# Substitutions in an antibody Fv against a Verticillium cupin

The starting design was an antibody Fv set against strands and neighboring loops of a cupin type-1 domain-containing protein from Verticillium. All structures and binding effects described here came from computational prediction, and none was measured.

Target: MEPAPTPPPSADAQHYPKHFPNMLKSYRPSDHDAFRRVLWTGLHSQLTTITVPEGGNMVEDIQSADQTITITTGSALAQVGSRNSPRQQALRAGDMLTVPAGAPCELVNTGPMPLGVLLVTSW

Starting Fv: VH: QVQLVQSGAEVKKPGASVKVSCKASGYNFTKYYIEWVRQAPRQGLEWMGEITPKDGSTRLNQKFKDRVTMTRDTSTSTVYMELSSLRSEDTAVYYCARSSLIDQLAYWGQGTLVTVSS VL: DIVMTQTPLSLSVTPGQPASISCRSSQSLVNKDGYNSLYWYLHKPGQPPQLLIYEASYRYSGVPDRFSGSGSGTDFTLKISRVEAEDVGVYYCMQGWEDPDTFGGGTKVEIK

Computed backbone of the complex, before any changes:
Amino acid sequence: MEPAPTPPPSADAQHYPKHFPNMLKSYRPSDHDAFRRVLWTGLHSQLTTITVPEGGNMVEDIQSADQTITITTGSALAQVGSRNSPRQQALRAGDMLTVPAGAPCELVNTGPMPLGVLLVTSW
Amino acid sequence: QVQLVQSGAEVKKPGASVKVSCKASGYNFTKYYIEWVRQAPRQGLEWMGEITPKDGSTRLNQKFKDRVTMTRDTSTSTVYMELSSLRSEDTAVYYCARSSLIDQLAYWGQGTLVTVSS
Amino acid sequence: DIVMTQTPLSLSVTPGQPASISCRSSQSLVNKDGYNSLYWYLHKPGQPPQLLIYEASYRYSGVPDRFSGSGSGTDFTLKISRVEAEDVGVYYCMQGWEDPDTFGGGTKVEIK
Repeated sequence: MEPAPTPPPSADAQHYPKHFPNMLKSYRPSDHDAFRRVLWTGLHSQLTTITVPEGGNMVEDIQSADQTITITTGSALAQVGSRNSPRQQALRAGDMLTVPAGAPCELVNTGPMPLGVLLVTSW
Repeated sequence: QVQLVQSGAEVKKPGASVKVSCKASGYNFTKYYIEWVRQAPRQGLEWMGEITPKDGSTRLNQKFKDRVTMTRDTSTSTVYMELSSLRSEDTAVYYCARSSLIDQLAYWGQGTLVTVSS
Repeated sequence: DIVMTQTPLSLSVTPGQPASISCRSSQSLVNKDGYNSLYWYLHKPGQPPQLLIYEASYRYSGVPDRFSGSGSGTDFTLKISRVEAEDVGVYYCMQGWEDPDTFGGGTKVEIK
């Protein structure tokens, strides 16, 4: 069981280190997990967990910030860039994909189980 | 559940215009593309173009570029395709369909029959 | 425009038997990462078309595993390992490589 983080005492508490033990194994996606949940927000980055149900997809709006995508469970087909110059990559647990600022991105869950994704947005 | 519901059948005379609506529900309207495909009687499928609902930009088949206009209304989650200067060969069932970067034409409307006759 | 050629034009299949549909493109559909912009659709009587296979070989959500796609570049195949009554309709391949998107002429599958 992953311990619940203690609520910060103020807005500035988000600048303290926050430990998420065993995120690759202990986090279990759920259908109600609304696609994404912000885990931590720092001054220059944000850590988000995303769950993609079987048969589902993850469509990221074009961002002014770089994104790093890590697959925690399952498998996906990813596309980065416009349909006129697409970059495509099959991903599985442990794989990481970078998405430069300005590029559209989509992941499709290609496996039989929920797809787990950790997203770091950096600005 | 994703749904695309189109406006009803239309009968038009040559030279007229037709405007078909496609109302989307069950998903975030501005995150996906809407495309239009038609099928004339006893013919195959023909791609007409695509609209990006977020900004209204379009990609049009050059065959139709001068006669087709695609618009959207984000407040009603509805896209429109207007085809002008109709000819008898424009008689077809017109479909809207939703695409993403990867899943092209994954969800289709029920189709709208447009009949052009003198 | 990219020309998509399907063969055969029609199939009459005994239930439970396999079926195979070929699609050939006039230009290569494979990108530098090895992925193909090729899609398969089924148009059942009285229904709008439905997506079966995306990117040549990936089965769309909810599509039975008796459907499989293969091929790369210019030659593609859709296989149905055991045809069922619900599989009746017209099958289309489509390329999304360049505008305009274009479809094959269709392959009618029916039960004999």

Numbering is sequential along each chain. Binder residues are marked HC (heavy chain) or LC (light chain), and unmarked residues are the target's.

In CDR-H3, HC Leu101 and HC Ile102 lay across the strands carrying Gln79 and Glu106, both hydrogen bonding to Glu106 through their backbones, with HC Asp103 nearby. HC Glu50 formed a salt bridge with Arg83, and LC Asp33 another with Arg87. Light-chain tyrosines covered Leu77 and Val108.

## LC Tyr35Phe

When LC Tyr35Phe was modeled, the complex was stabilized. Removing the hydroxyl cost a hydrogen bond to the Ala90 backbone, but the ring stayed on Leu77 and Gln88 and added Gln89, while LC Asn31 gained a hydrogen bond to Gln88. CDR-L1 may have settled more snugly. This mutant became the parent.

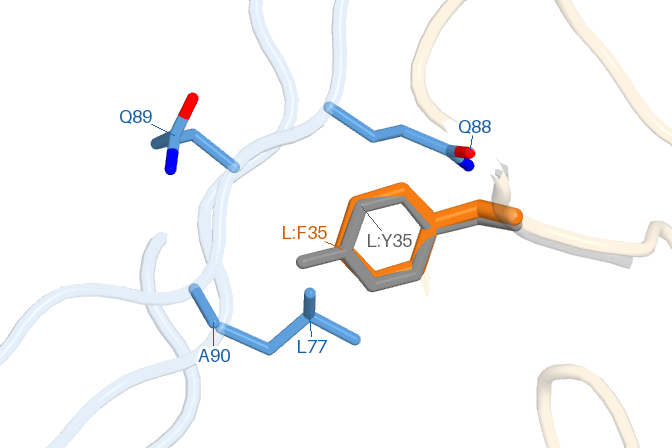
LC Tyr35Phe beside Leu77, Gln88, Gln89 and Ala90, with the old side chain gray, the new one orange and target residues blue. These views use one predicted model apiece and draw its polar contacts as dashes; the discussion ignores those that don't recur across predictions.

## HC Arg59Lys + HC Leu101Ile + LC Tyr58Arg

After these three substitutions, predicted affinity was far lower. In the parent, HC Arg59 sat near Arg83, HC Leu101 rested on Gln79 and Pro104 through Glu106, and LC Tyr58 covered Leu77 and Thr110. The mutant could not be placed reliably, so its contacts offered no explanation.

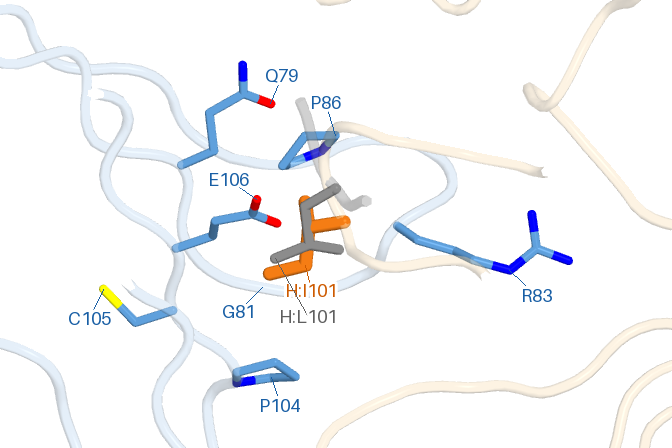
HC Leu101Ile with Gln79, Pro104, Cys105 and Glu106.

## HC Glu35Tyr + LC Tyr54Leu + LC Glu55Thr

Per the model, binding with this trio fell far below the parent's. HC Glu35 had paired with Arg83, both light-chain residues had touched Leu77, and LC Glu55 had hydrogen bonded to Gln88. Losing the acids might have hurt, but no trustworthy pose emerged to support that.

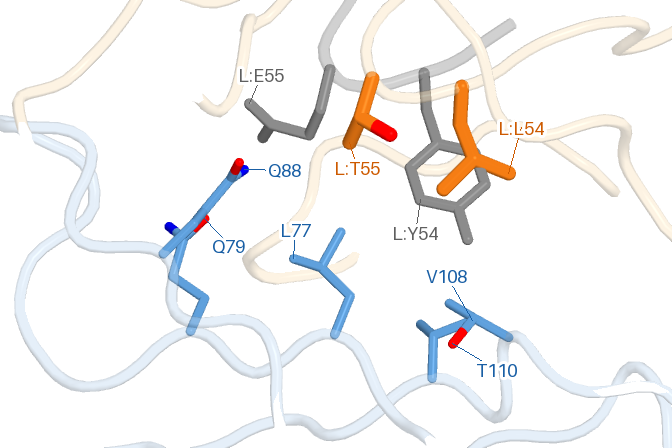
LC Tyr54Leu + LC Glu55Thr near Leu77, Gln88 and Val108.

## LC Lys32Ser

Following LC Lys32Ser, the modeled complex was less stable. The lysine had only grazed Arg87, and serine made no lasting contact, leaving the loss unexplained. The parent kept its lysine.

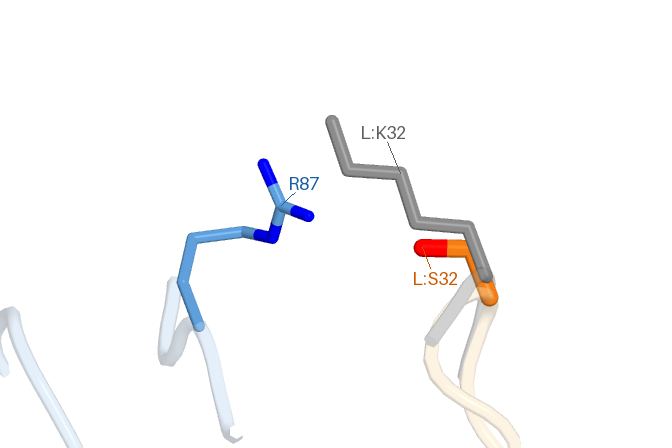
LC Lys32Ser near Arg87.

## HC Asp103Asn

Scoring HC Asp103Asn suggested far better predicted binding. The aspartate had held a negative charge close to Glu106, whereas asparagine merely brushed Glu106 and Val108. Since the two side chains are similar in size, relief of charge repulsion was the likely cause. This mutant became the parent.

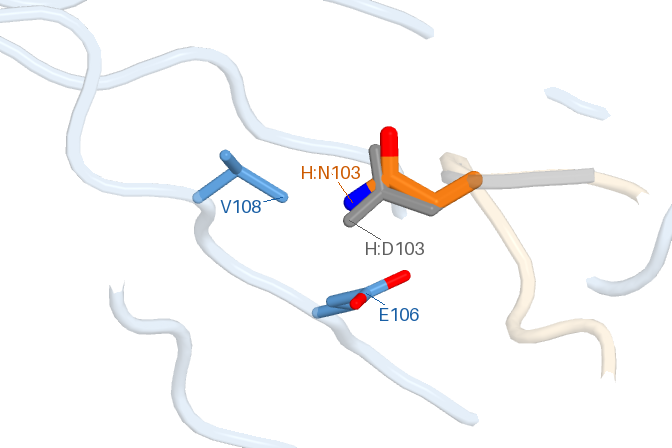
HC Asp103Asn beside Glu106 and Val108.

## HC Ser100Thr + HC Leu101Asn + HC Ile102Asn

This CDR-H3 mutant gave a large predicted affinity loss. HC Thr100 still bonded to Glu106, and the asparagines found hydrogen bonds to Gln79 and the Gly81 backbone, but gave up packing on Leu77, Ala78, Pro104 and Cys105. The Fv shifted, and HC Tyr32 lost its bond to Asn57. New polar contacts apparently could not replace hydrophobic burial.

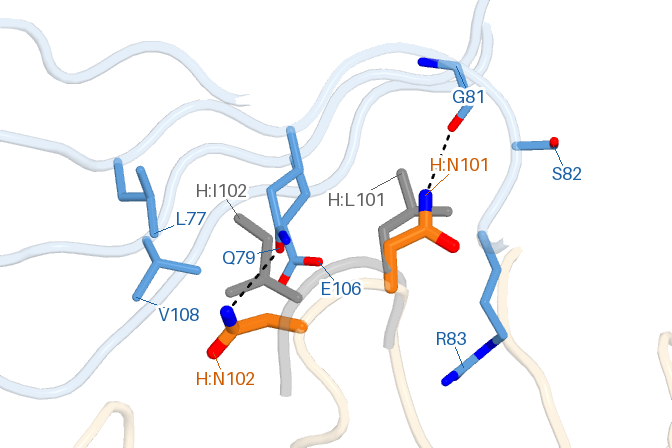
HC Leu101Asn + HC Ile102Asn among Leu77, Gln79, Gly81 and Glu106.

## HC Asn103Trp + HC Gln104Arg + LC Tyr60Phe

When this combination was modeled, the complex was stabilized. Tryptophan spread over Gly56, Asn57 and Val108, where asparagine had made little contact. HC Arg104 put a like charge near Arg83, which the glutamine had skimmed, and LC position 60 made no steady contact either way. The added packing was a plausible contributor, but no substitution was isolated. All three entered the parent.

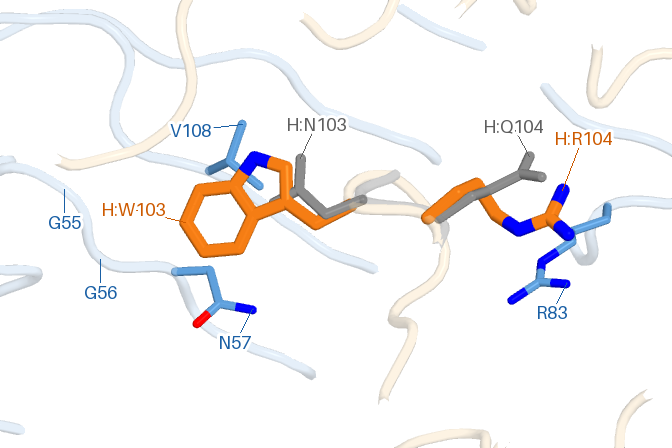
HC Asn103Trp + HC Gln104Arg with Gly56, Asn57, Arg83 and Val108.

## HC Lys31Leu

After HC Lys31Leu, predicted affinity was about the same. Lysine had leaned on Val59 and hydrogen bonded to its backbone, while leucine rested against Asp61. The trade seemed even, and the parent was kept.

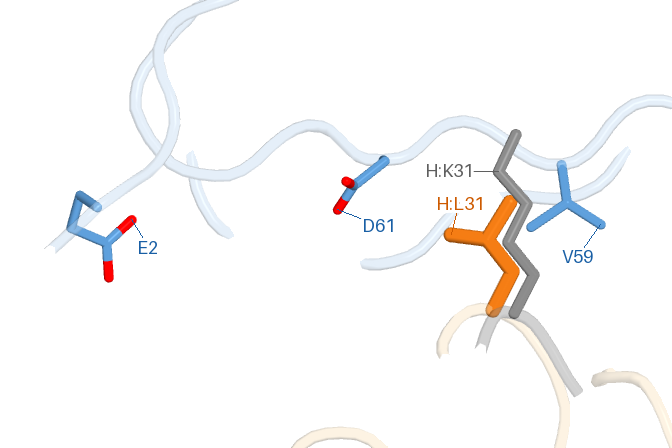
HC Lys31Leu near Val59 and Asp61.

## HC Asn28Leu

Per the model, HC Asn28Leu moved binding neither up nor down. Neither side chain engaged the target consistently from this CDR-H1 position, and the asparagine stayed.

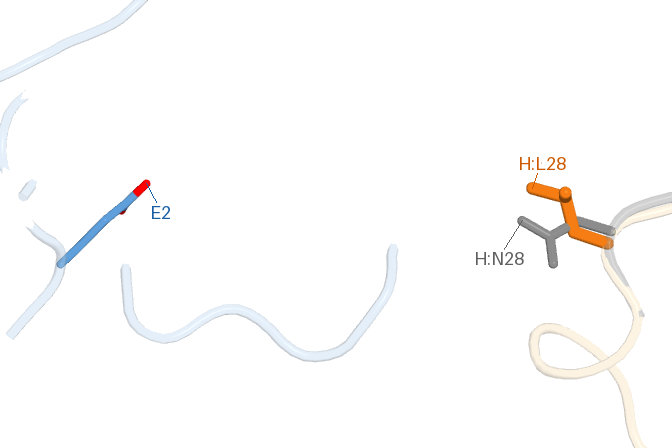
HC Asn28Leu with the target's Glu2.

## HC Lys31Phe + HC Tyr32Lys + LC Tyr58Gln

Following these substitutions, the computed complex was far less stable. HC Phe31 traded Val59 for Asp61, as leucine had done harmlessly. HC Lys32 lost the tyrosine's hydrogen bond to Asn57 and most contact with Val59, while LC Gln58 left Leu77 and scarcely reached Thr110. The missing tyrosines were the likelier culprits, though neither was replaced alone.

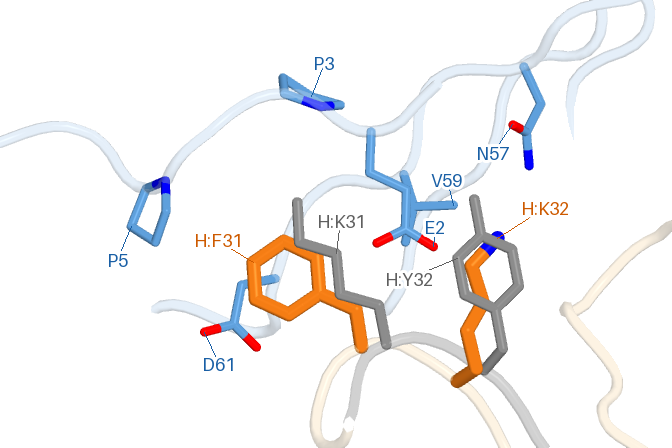
HC Lys31Phe + HC Tyr32Lys near Asn57, Val59 and Asp61.

## HC Ile102Glu + HC Arg104Tyr + LC Glu55Thr

Scoring this set suggested poorer predicted binding. HC Glu102 kept most of isoleucine's packing and bonded to the Gln79 backbone, but brought an acid next to Glu106. LC Thr55 stayed on Leu77 and lost the bond to Gln88. Those costs may have outweighed any benefit from HC Tyr104, which lay against Arg83 in place of a like charge.

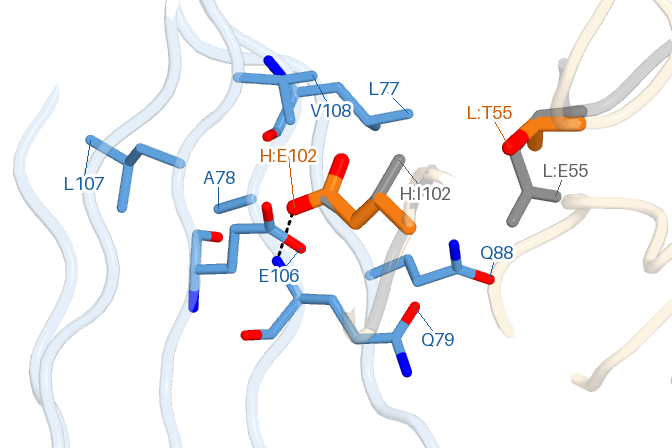
HC Ile102Glu + LC Glu55Thr with Leu77, Gln79, Gln88 and Glu106.

## HC Ile102Thr + LC Asp33Gln + LC Ser61Asn

This mutant showed a predicted affinity loss. HC Thr102 hydrogen bonded to Gln79 and Glu106 but retained only Val108 from isoleucine's packing. LC Gln33 gave up the Arg87 salt bridge and the Gln88 backbone bond, while LC Asn61 touched Gly55 as serine had. Nearby, LC Glu55 left Leu77 and bonded to Gln79. Either the reduced burial or the broken ion pair could have been responsible.

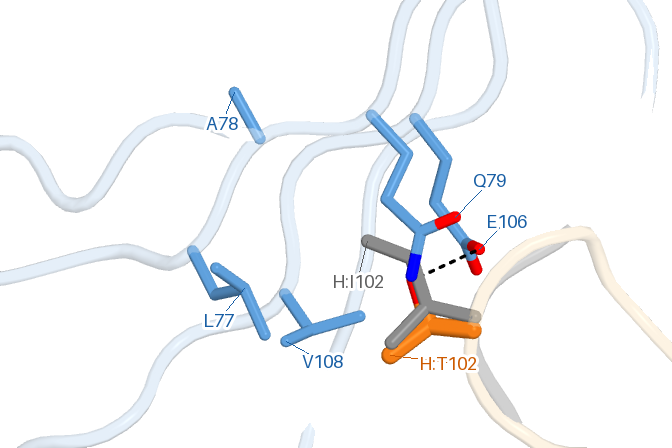
HC Ile102Thr among Leu77, Gln79, Glu106 and Val108.

## HC Glu50Asp

When HC Glu50Asp was modeled, the complex was essentially unaffected. The shorter acid preserved the salt bridge to Arg83, suggesting some latitude in reach. The parent kept glutamate.

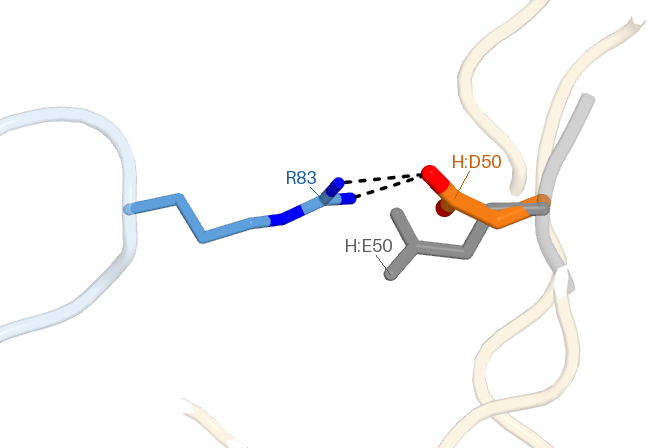
HC Glu50Asp beside Arg83.

## HC Trp103Gln

After HC Trp103Gln, predicted affinity was about level. Glutamine held on to Val108 but lost Gly56 and Asn57, so tryptophan's wider coverage appeared dispensable, which weakened it as an explanation for the earlier gain. The parent was unchanged.

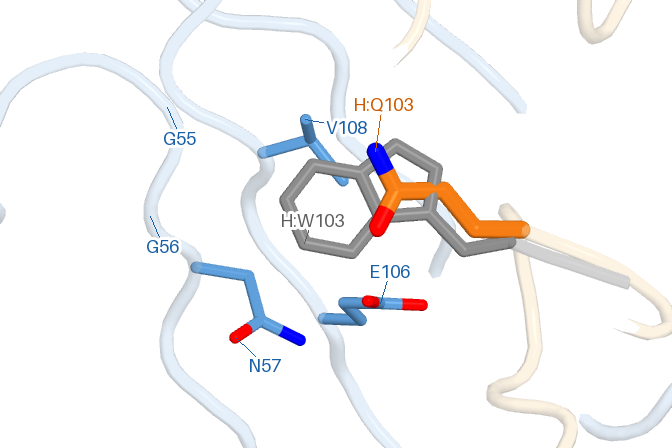
HC Trp103Gln with Gly56, Asn57 and Val108.

## HC Tyr33Phe

Per the model, binding held steady after HC Tyr33Phe. Both rings lay against Arg83, so the hydroxyl probably contributed little. Tyrosine was retained.

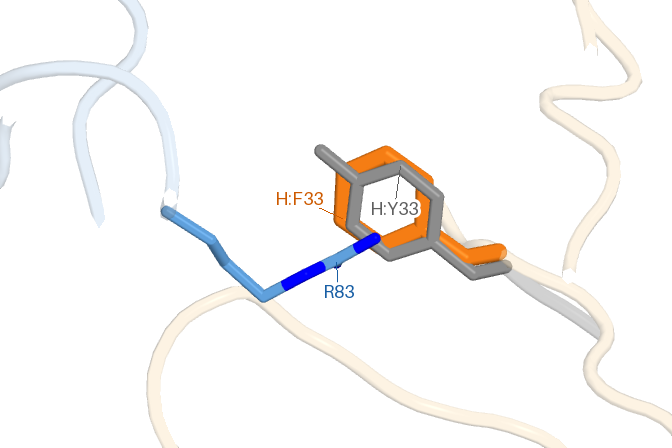
HC Tyr33Phe beside Arg83.

## The final design and what the target favored

The best design carried LC Tyr35Phe + HC Asp103Trp + HC Gln104Arg + LC Tyr60Phe. It had a confidently modeled interface and was predicted to bind far better than the start.

Final Fv: VH: QVQLVQSGAEVKKPGASVKVSCKASGYNFTKYYIEWVRQAPRQGLEWMGEITPKDGSTRLNQKFKDRVTMTRDTSTSTVYMELSSLRSEDTAVYYCARSSLIWRLAYWGQGTLVTVSS VL: DIVMTQTPLSLSVTPGQPASISCRSSQSLVNKDGFNSLYWYLHKPGQPPQLLIYEASYRFSGVPDRFSGSGSGTDFTLKISRVEAEDVGVYYCMQGWEDPDTFGGGTKVEIK

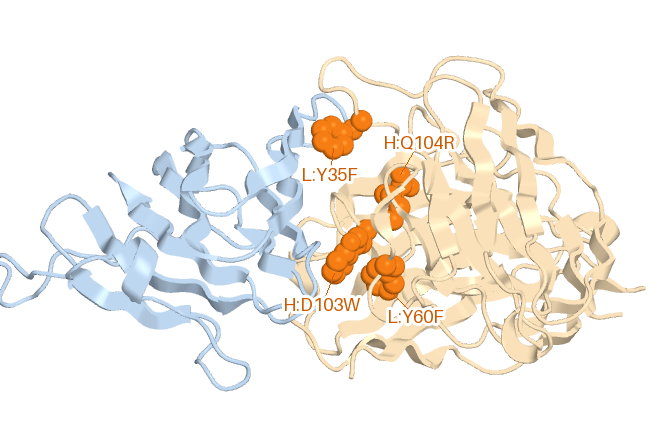
The final complex, with the target pale blue, the binder pale orange and side chains differing from the start as orange spheres.

The predictions favored a hydrophobic CDR-H3 tip, with HC Leu101 and HC Ile102 covering the strands and their backbones bonding to Glu106. The clearest single preference was for an uncharged residue at HC position 103, where glutamine served about as well as tryptophan. Phenylalanine was preferred to tyrosine at LC position 35, and lysine to serine at LC position 32.

Around that center, the favored designs kept aromatic rings at HC Tyr32 and LC Tyr58, acids facing Arg83 and Arg87, and LC Glu55 bonded to Gln88, although the support came from combined substitutions. HC positions 28, 31, 33 and 50 tolerated the single changes tried. The predictions argued against placing negative charge beside Glu106 or exchanging the tip's hydrophobic packing for extra hydrogen bonds.